Student: How does a nanobody grip a site that mixes greasy side chains, charged groups and a strand's polar backbone? The target is a glycosyltransferase family 2 protein from Microbacteriaceae, possibly just one domain.

Target sequence: MSDPLLSVVIPVHDAAPWIGELLDSVLDQDVEAMEVLVVDDRSSDETAGIIASFRARDPRVQHLRSDAPGGAAARNTGATAARG

Starting nanobody: QVQLQESGGGLVQPGGSLRLSCAASGFTVNIYLMGWFRQAPGKEREFVAASFWSDGRTNYADSVKGRFTISTDNAKNTVYLQMNSLNSGDTAVYYCAALTMESSDKVILLLKFYWGQGTQVTVSS

The two are predicted to dock like this:
């Protein structure tokens, strides 16, 4: 297992309207050794399904779930998990 | 707080052009990208275009590729959307969006989306 050159932490909550396009844009970077940690603050819309479709196609995408509500908790979860 | 102010919307005939502007102010953190979304009546907000702030890399929705161009003026903290060859399907409220970040070592931490109030674009025959 090689460490990534870049970690991108994306906290999301009910992000179905924009998460797909954001992930496309982030993954289209010219950085192969990248990890993308999408930290889900308990979304109730289609967010998780969209993330799952990206995970199926790109192994750089991870789906983490925040244990506490709020953007700060989601950011802390992602920052702690990042290996970059 | 980051504030976003759109301008440039209006009424235009099919085949016409408009240029939208969005000025950002109130920075306390770095901007990761700026872009445009739109929402037509009765539809969900959809992505239009985005530009990465640091390198100017762009991404477009398939429905607007070749007709719309996003650009930036970093000195003015402003993003533009040049809309050409407009058709009735482009009628919508266009929202400017900015995504802020922090970076440390090799980690980019995306923080928050900020949204403008929207500017109406109407393409009428």
């Amino acid at each position: 297992m090689s460490d990534p050159l870049l970690s991108v932490v994306i906290p999301v909550h009910d992000a179905a309207p924009w998460i797909g396009e954001l992930l496309d844009s982030v993954l289209d970077q010219d950085v192969e050794a990248m990890e993308v940690l999408v930290v889900d603050d308990r979304s109730s819309d289609e967010t998780a399904g969209i993330i799952a479709s990206f995970r199926a196609r790109d192994p750089r995408v991870q789906h983490l779930r925040s244990d506490a509500p709020g953007g700060a908790a989601a950011r802390n979860t992602g920052a702690t998990a990042a290996r970059g | 707080q980051v504030q976003l102010q759109e301008s440039g919307g209006g009424l235009v005939q099919p085949g016409g052009s408009l240029r939208l502007s969005c000025a950002a102010s109130g920075f306390t953190v770095n901007i990761y990208l700026m872009g445009w979304f739109r929402q037509a009546p009765g539809k969900e907000r959809e992505f239009v275009a985005a530009s990465f702030w640091s390198d100017g890399r762009t991404n477009y929705a398939d429905s607007v590729k070749g007709r719309f161009t996003i650009s930036t003026d970093n000195a003015k903290n402003t993003v533009y959307l040049q809309m050409n060859s407009l058709n009735s399907g482009d009628t919508a409220v266009y929202y400017c969006a900015a995504l802020t970040m922090e970076s440390s070592d090799k980690v980019i931490l995306l923080l928050k989306f900020y949204w403008g109030q929207g500017t109406q674009v109407t393409v009428s025959s």

Tutor: It has to replace the water there with suitable partners. Every structure here, and every verdict on whether a mutation helps binding, is computed rather than measured. At the start, the binder's CDR3 loop pairs backbone to backbone with target Ser7 and Val9, using Lys106, Ile108 and Leu110. Along a target helix, binder Phe113 meets Trp18, binder Phe52 meets Ser25, and binder Tyr32 meets Val26.

Student: What comes of the first step, binder phenylalanine 52 to tyrosine in CDR2?

Tutor: It scores above the start and becomes the current lead. The ring still rests against target Ser25 and now hydrogen bonds to it, which the added hydroxyl plausibly allows. Binder Arg57 gains a bond to that serine as binder Asn59 loses one, and binder Tyr32 lets go of target Val26 and Gln29.

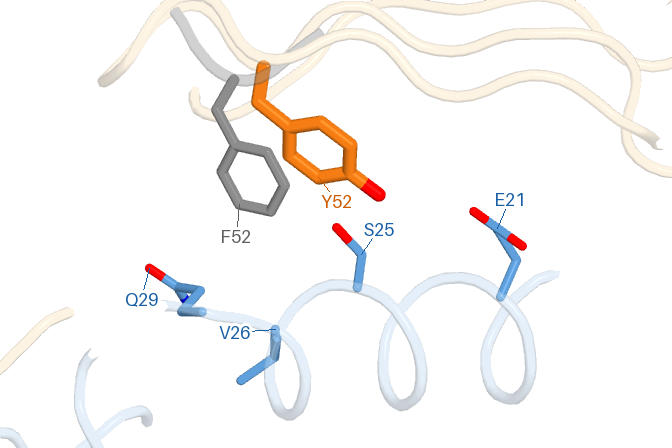
Phenylalanine 52 to tyrosine near target Glu21, Ser25, Val26 and Gln29, with the old side chain gray, the new one orange and target residues blue. Only one of the repeated predictions is pictured each time, with dashes for its possible hydrogen bonds; the text follows the consensus of the predictions, so the two can differ.

Student: What about tyrosine 52 back to phenylalanine, with valine 107 to arginine and leucine 109 to isoleucine in CDR3?

Tutor: This design is more likely to bind, by the model, and all three mutations carry forward. The pose shifts, moving Phe52 from target Ser25 to Glu21 and Leu22. Where valine leaned on target Ser7, Arg107 pairs with its backbone and also bonds to the backbone of target Gly84. Position 109 trades packing against target Val9 and Arg75 for contact with Leu6 and backbone bonds to Ser7 and Val9. The strand pairing seems to slide by one residue, though no single mutation can take the credit.

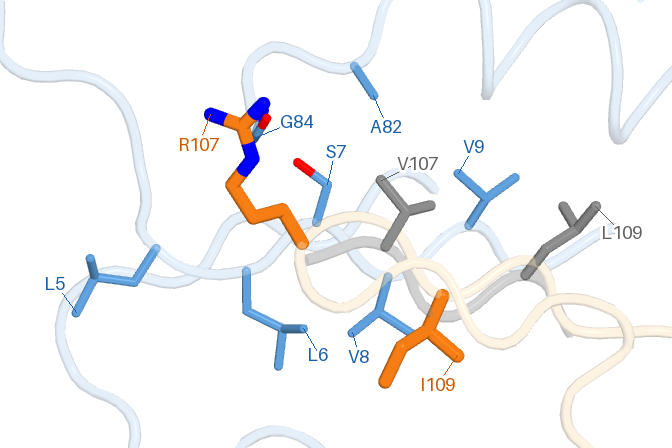
Valine 107 to arginine and leucine 109 to isoleucine, beside target Leu5 through Val9, Ala82 and Gly84.

Student: And leucine 111 to serine, also in CDR3?

Tutor: It scores below the current lead. Serine keeps the backbone pairing with target Val9, adds another bond there and touches Ile10, but leucine's packing against target Val8 is gone. The extra hydrogen bond probably cannot repay the lost nonpolar cover.

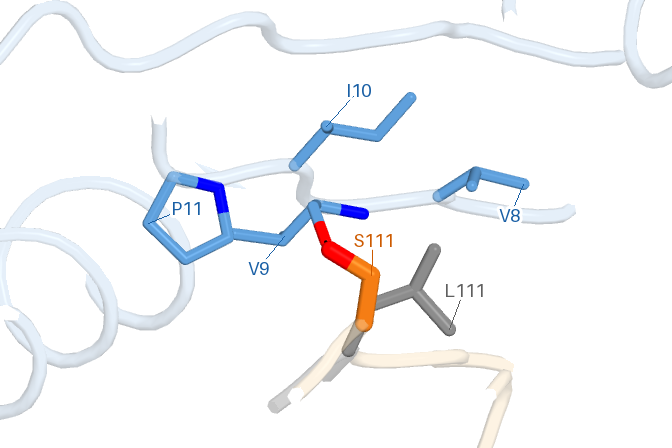
Leucine 111 to serine, with target Val8, Val9, Ile10 and Pro11.

Student: Next door, how does leucine 110 to phenylalanine fare?

Tutor: It scores above the current lead and replaces it. Leucine lay against target Val9 and Ala79, and the ring keeps both while reaching Arg75. An aromatic face suits arginine's flat, charged end. Binder Leu111 also gains target Ile10, and binder Lys112 leaves target Arg75, which may ease repulsion between positive charges.

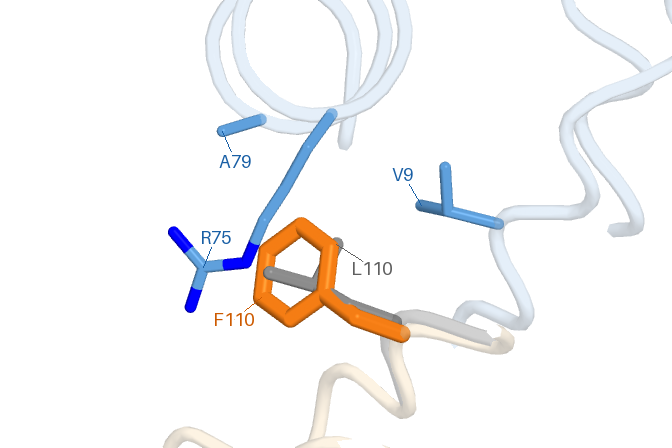
Leucine 110 to phenylalanine, with target Val9, Arg75 and Ala79.

Student: Suppose leucine 33 goes to tyrosine in CDR1, and arginine 107 to valine.

Tutor: By the model, that pair is less likely to bind. Position 33 leaves target Trp18 to hydrogen bond with Glu21. Val107 only grazes the target, losing arginine's contacts with Leu5 and Gly84 and its backbone pairing with Ser7. The whole pose moves, and either mutation could be responsible.

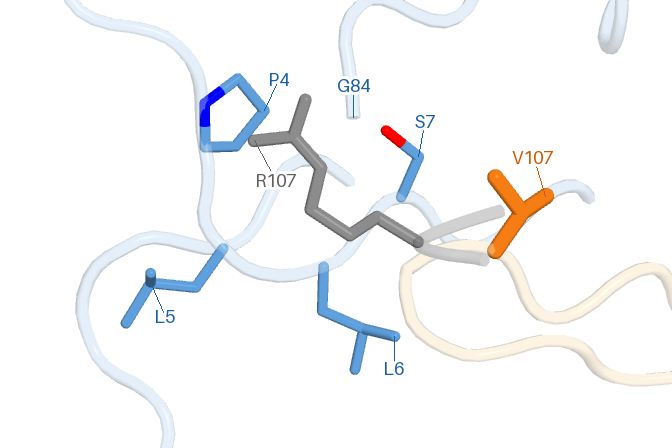
Arginine 107 to valine, with target Pro4 through Ser7 and Gly84.

Student: What does serine 54 to arginine do in CDR2?

Tutor: It scores about level with the current lead and is not kept. A hydrogen bond to target Ser25 gives way to packing against Gln29, apparently an even exchange.

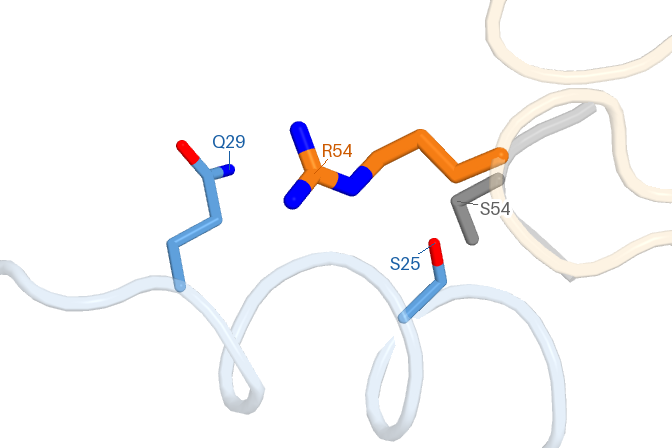
Serine 54 to arginine, with target Ser25 and Gln29.

Student: Back in CDR3, what about phenylalanine 113 to isoleucine?

Tutor: That scores far below the current lead. Phenylalanine sits against target Trp18, which isoleucine scarcely reaches. Binder Phe47, in the framework, loses that tryptophan too, and binder Ser54 loses its bond to target Ser25. Being greasy seems insufficient here, as a short, branched side chain cannot offer a ring's broad surface.

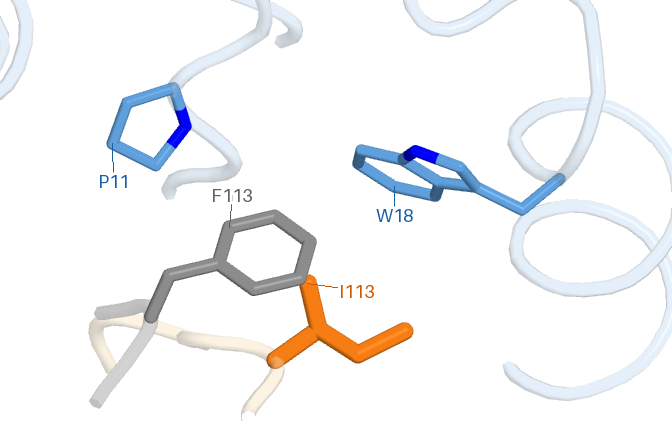
Phenylalanine 113 to isoleucine, with target Pro11 and Trp18.

Student: And isoleucine 108 to asparagine together with phenylalanine 113 to tyrosine?

Tutor: The model makes this design far less likely to bind. Ile108 nestled against target Ser7 and Ala82, whereas polar asparagine only brushes them. Tyr113 retains target Trp18 and adds packing and a hydrogen bond at Pro11, although binder Leu33 loses the tryptophan. Lost packing at 108 is a reasonable suspect, but this step cannot clear the tyrosine.

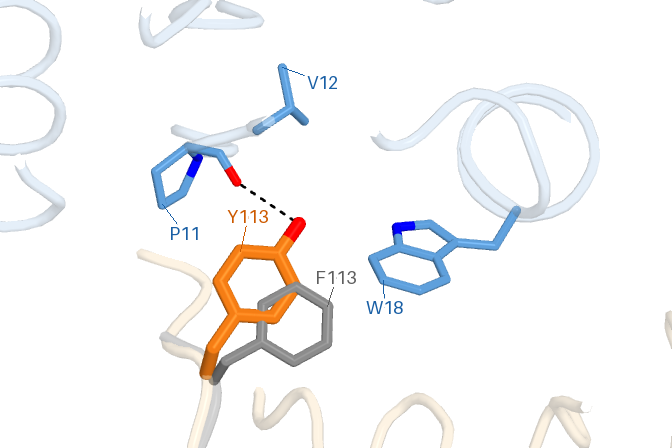
Phenylalanine 113 to tyrosine, with target Pro11, Val12 and Trp18.

Student: What happens with lysine 112 to glutamate in CDR3?

Tutor: It falls far below the current lead. Lysine had no lasting target contact, while glutamate lies against target Arg75 and forms a salt bridge. Elsewhere, binder Leu33 loses target Trp18 and binder Ser54 loses target Ser25. These contacts do not readily explain so large a drop, and a new salt bridge evidently guarantees nothing.

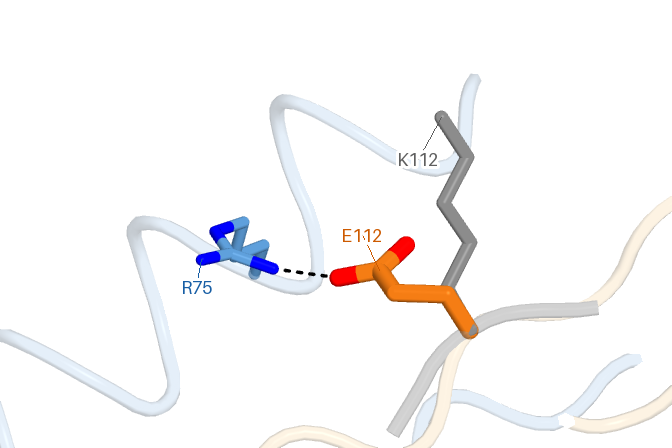
Lysine 112 to glutamate, with target Arg75.

Student: How about tryptophan 53 to arginine in CDR2?

Tutor: Predicted binding is essentially unchanged, so the current lead stays. Neither side chain holds on to the target. Binder Arg57 gains a salt bridge with target Glu21, perhaps offset by binder Asp55 nearing that same negative charge and binder Leu33 leaving target Trp18.

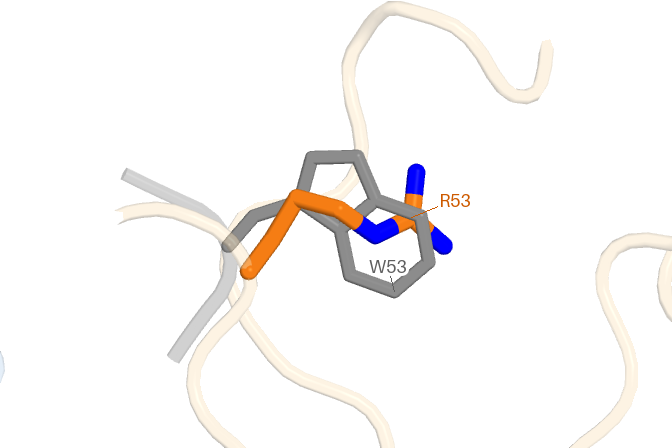
Tryptophan 53 to arginine, with no target residue near enough to draw.

Student: Take tyrosine 32 to serine in CDR1, plus phenylalanine 113 to leucine.

Tutor: Together they score below the current lead. Small Ser32 gives up target Val26 and merely skims Leu22. Leu113 makes no stable contact, and binder Phe47 again parts from target Trp18. This fits a need for a ring at 113, though the two mutations' effects cannot be separated.

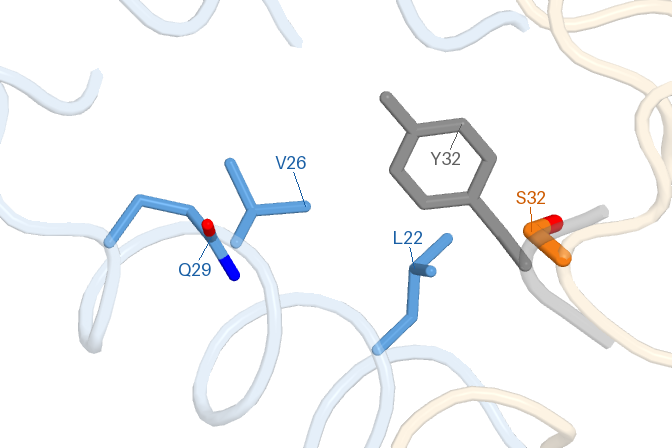
Tyrosine 32 to serine, with target Leu22, Val26 and Gln29.

Student: What of phenylalanine 110 to aspartate?

Tutor: Binding becomes far less likely, by the model. The ring covered target Val9, Arg75 and Ala79, but aspartate hardly meets the first two and forms no salt bridge. Binder Ile108 also slips off target Ser7. Despite its arginine, this patch appears to favor nonpolar bulk over a short, charged group.

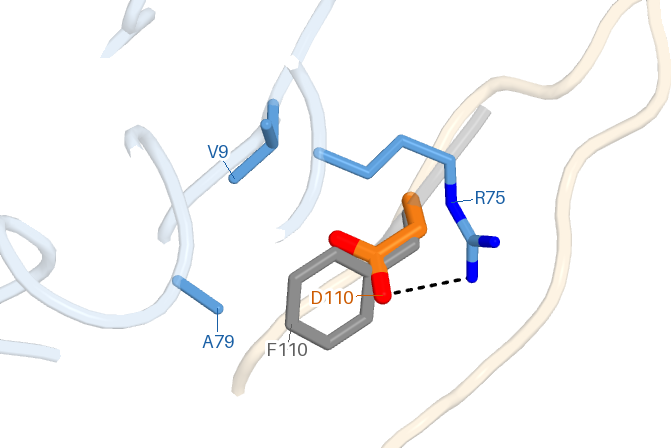
Phenylalanine 110 to aspartate, with target Val9, Arg75 and Ala79.

Student: And phenylalanine 110 to leucine with leucine 111 to asparagine?

Tutor: The result scores below the current lead. In a shifted pose, Leu110 takes over the backbone pairing with target Val9 and the contact with Ile10. Asn111 abandons that strand to hydrogen bond with target Arg75, and binder Leu33 and Phe47 both lose target Trp18. The two positions may jointly set how the loop lines up.

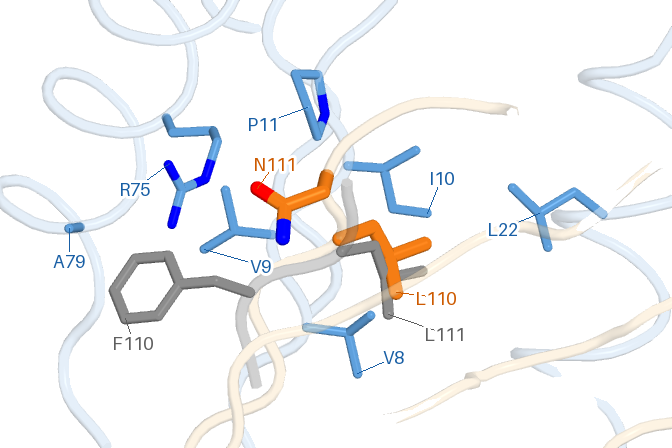
Phenylalanine 110 to leucine and leucine 111 to asparagine, with target Val8 through Pro11, Leu22, Arg75 and Ala79.

Student: How does leucine 111 to phenylalanine compare?

Tutor: It is less likely to bind than the current lead, by the model. It keeps leucine's contacts with target Val8, Val9 and Ile10 and adds Leu22 and Val26. Yet binder Tyr32, Phe47 and Phe52 lose target Val26, Trp18 and Leu22, respectively. Despite some gains elsewhere, the larger ring may be crowding its neighbors out.

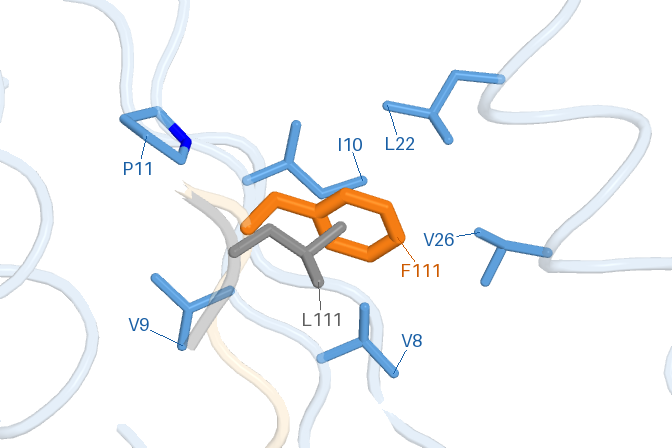
Leucine 111 to phenylalanine, with target Val8 through Pro11, Leu22 and Val26.

Student: What about arginine 57 to asparagine and asparagine 59 to tyrosine in CDR2, with serine 103 to glutamine in CDR3?

Tutor: They roughly tie with the current lead and are not carried forward. Position 57 swaps a salt bridge with target Asp24 for a hydrogen bond to Glu21. Position 59 loses its bond to the backbone of target Pro17, but lies against Pro17 and Glu21 and bonds to the latter. Position 103 loses its bond to target Arg75. Gains and losses may simply cancel.

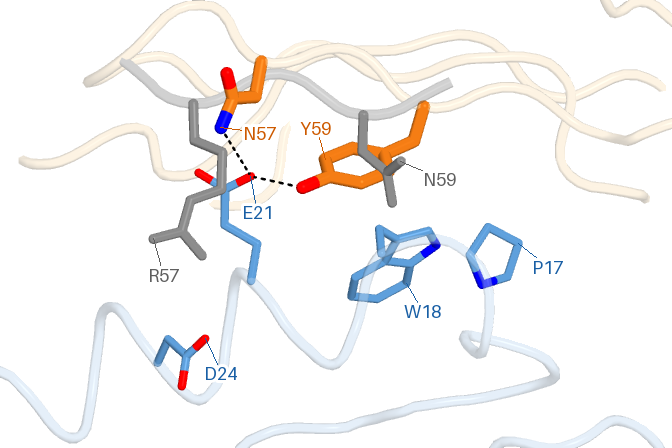
Arginine 57 to asparagine and asparagine 59 to tyrosine, with target Pro17, Trp18, Glu21 and Asp24.

Student: And aspartate 55 to serine in CDR2, with threonine 100 to alanine in CDR3?

Tutor: This pair scores above the current lead and is kept. Aspartate had no stable partner, whereas Ser55 hydrogen bonds to target Glu21. Binder Arg57 gains a salt bridge to that glutamate, while binder Ser54 loses target Ser25. Removing a negative charge near the glutamate plausibly helps. Position 100 has no lasting contact before or after, but an indirect contribution remains possible.

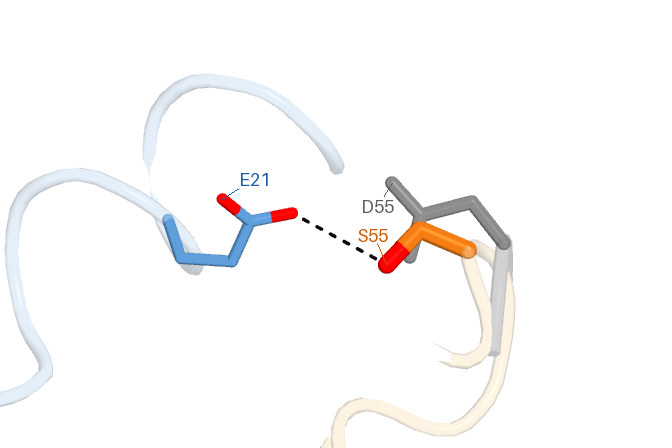
Aspartate 55 to serine, with target Glu21.

Student: Which design is best overall?

Tutor: That last one, which scores far above the start, with moderate confidence in its predicted interface. It carries aspartate 55 to serine, threonine 100 to alanine, valine 107 to arginine, leucine 109 to isoleucine and leucine 110 to phenylalanine.

Final sequence: QVQLQESGGGLVQPGGSLRLSCAASGFTVNIYLMGWFRQAPGKEREFVAASFWSSGRTNYADSVKGRFTISTDNAKNTVYLQMNSLNSGDTAVYYCAALAMESSDKRIIFLKFYWGQGTQVTVSS

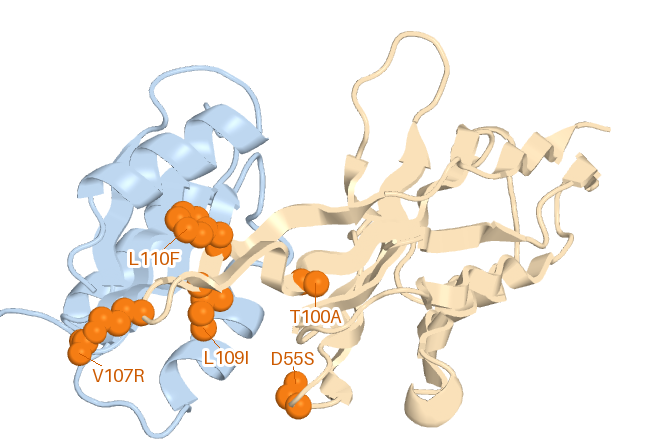
The final complex, with the target pale blue, the binder pale orange and side chains that differ from the start as orange spheres.

Student: So what does this target want from a binder?

Tutor: The predictions favor a CDR3 whose Arg107, Ile109 and Leu111 pair with the target backbone at Ser7 and Val9. Nonpolar side chains support that pairing: isoleucine at 108, a ring at 110 over target Val9, Arg75 and Ala79, and a medium-sized leucine at 111. On the helix, they favor binder Phe113, Phe47 and Leu33 around target Trp18, with binder Tyr32 and Phe52 against target Leu22. Near target Glu21, a neutral hydrogen bond donor at 55 and arginine at 57 appear to suit, while binder positions 53 and 54 each tolerate arginine. They disfavor losing the ring at 110 or 113, making 111 bulkier or small and polar, and placing an acid at 110 or 112, however inviting target Arg75 looks.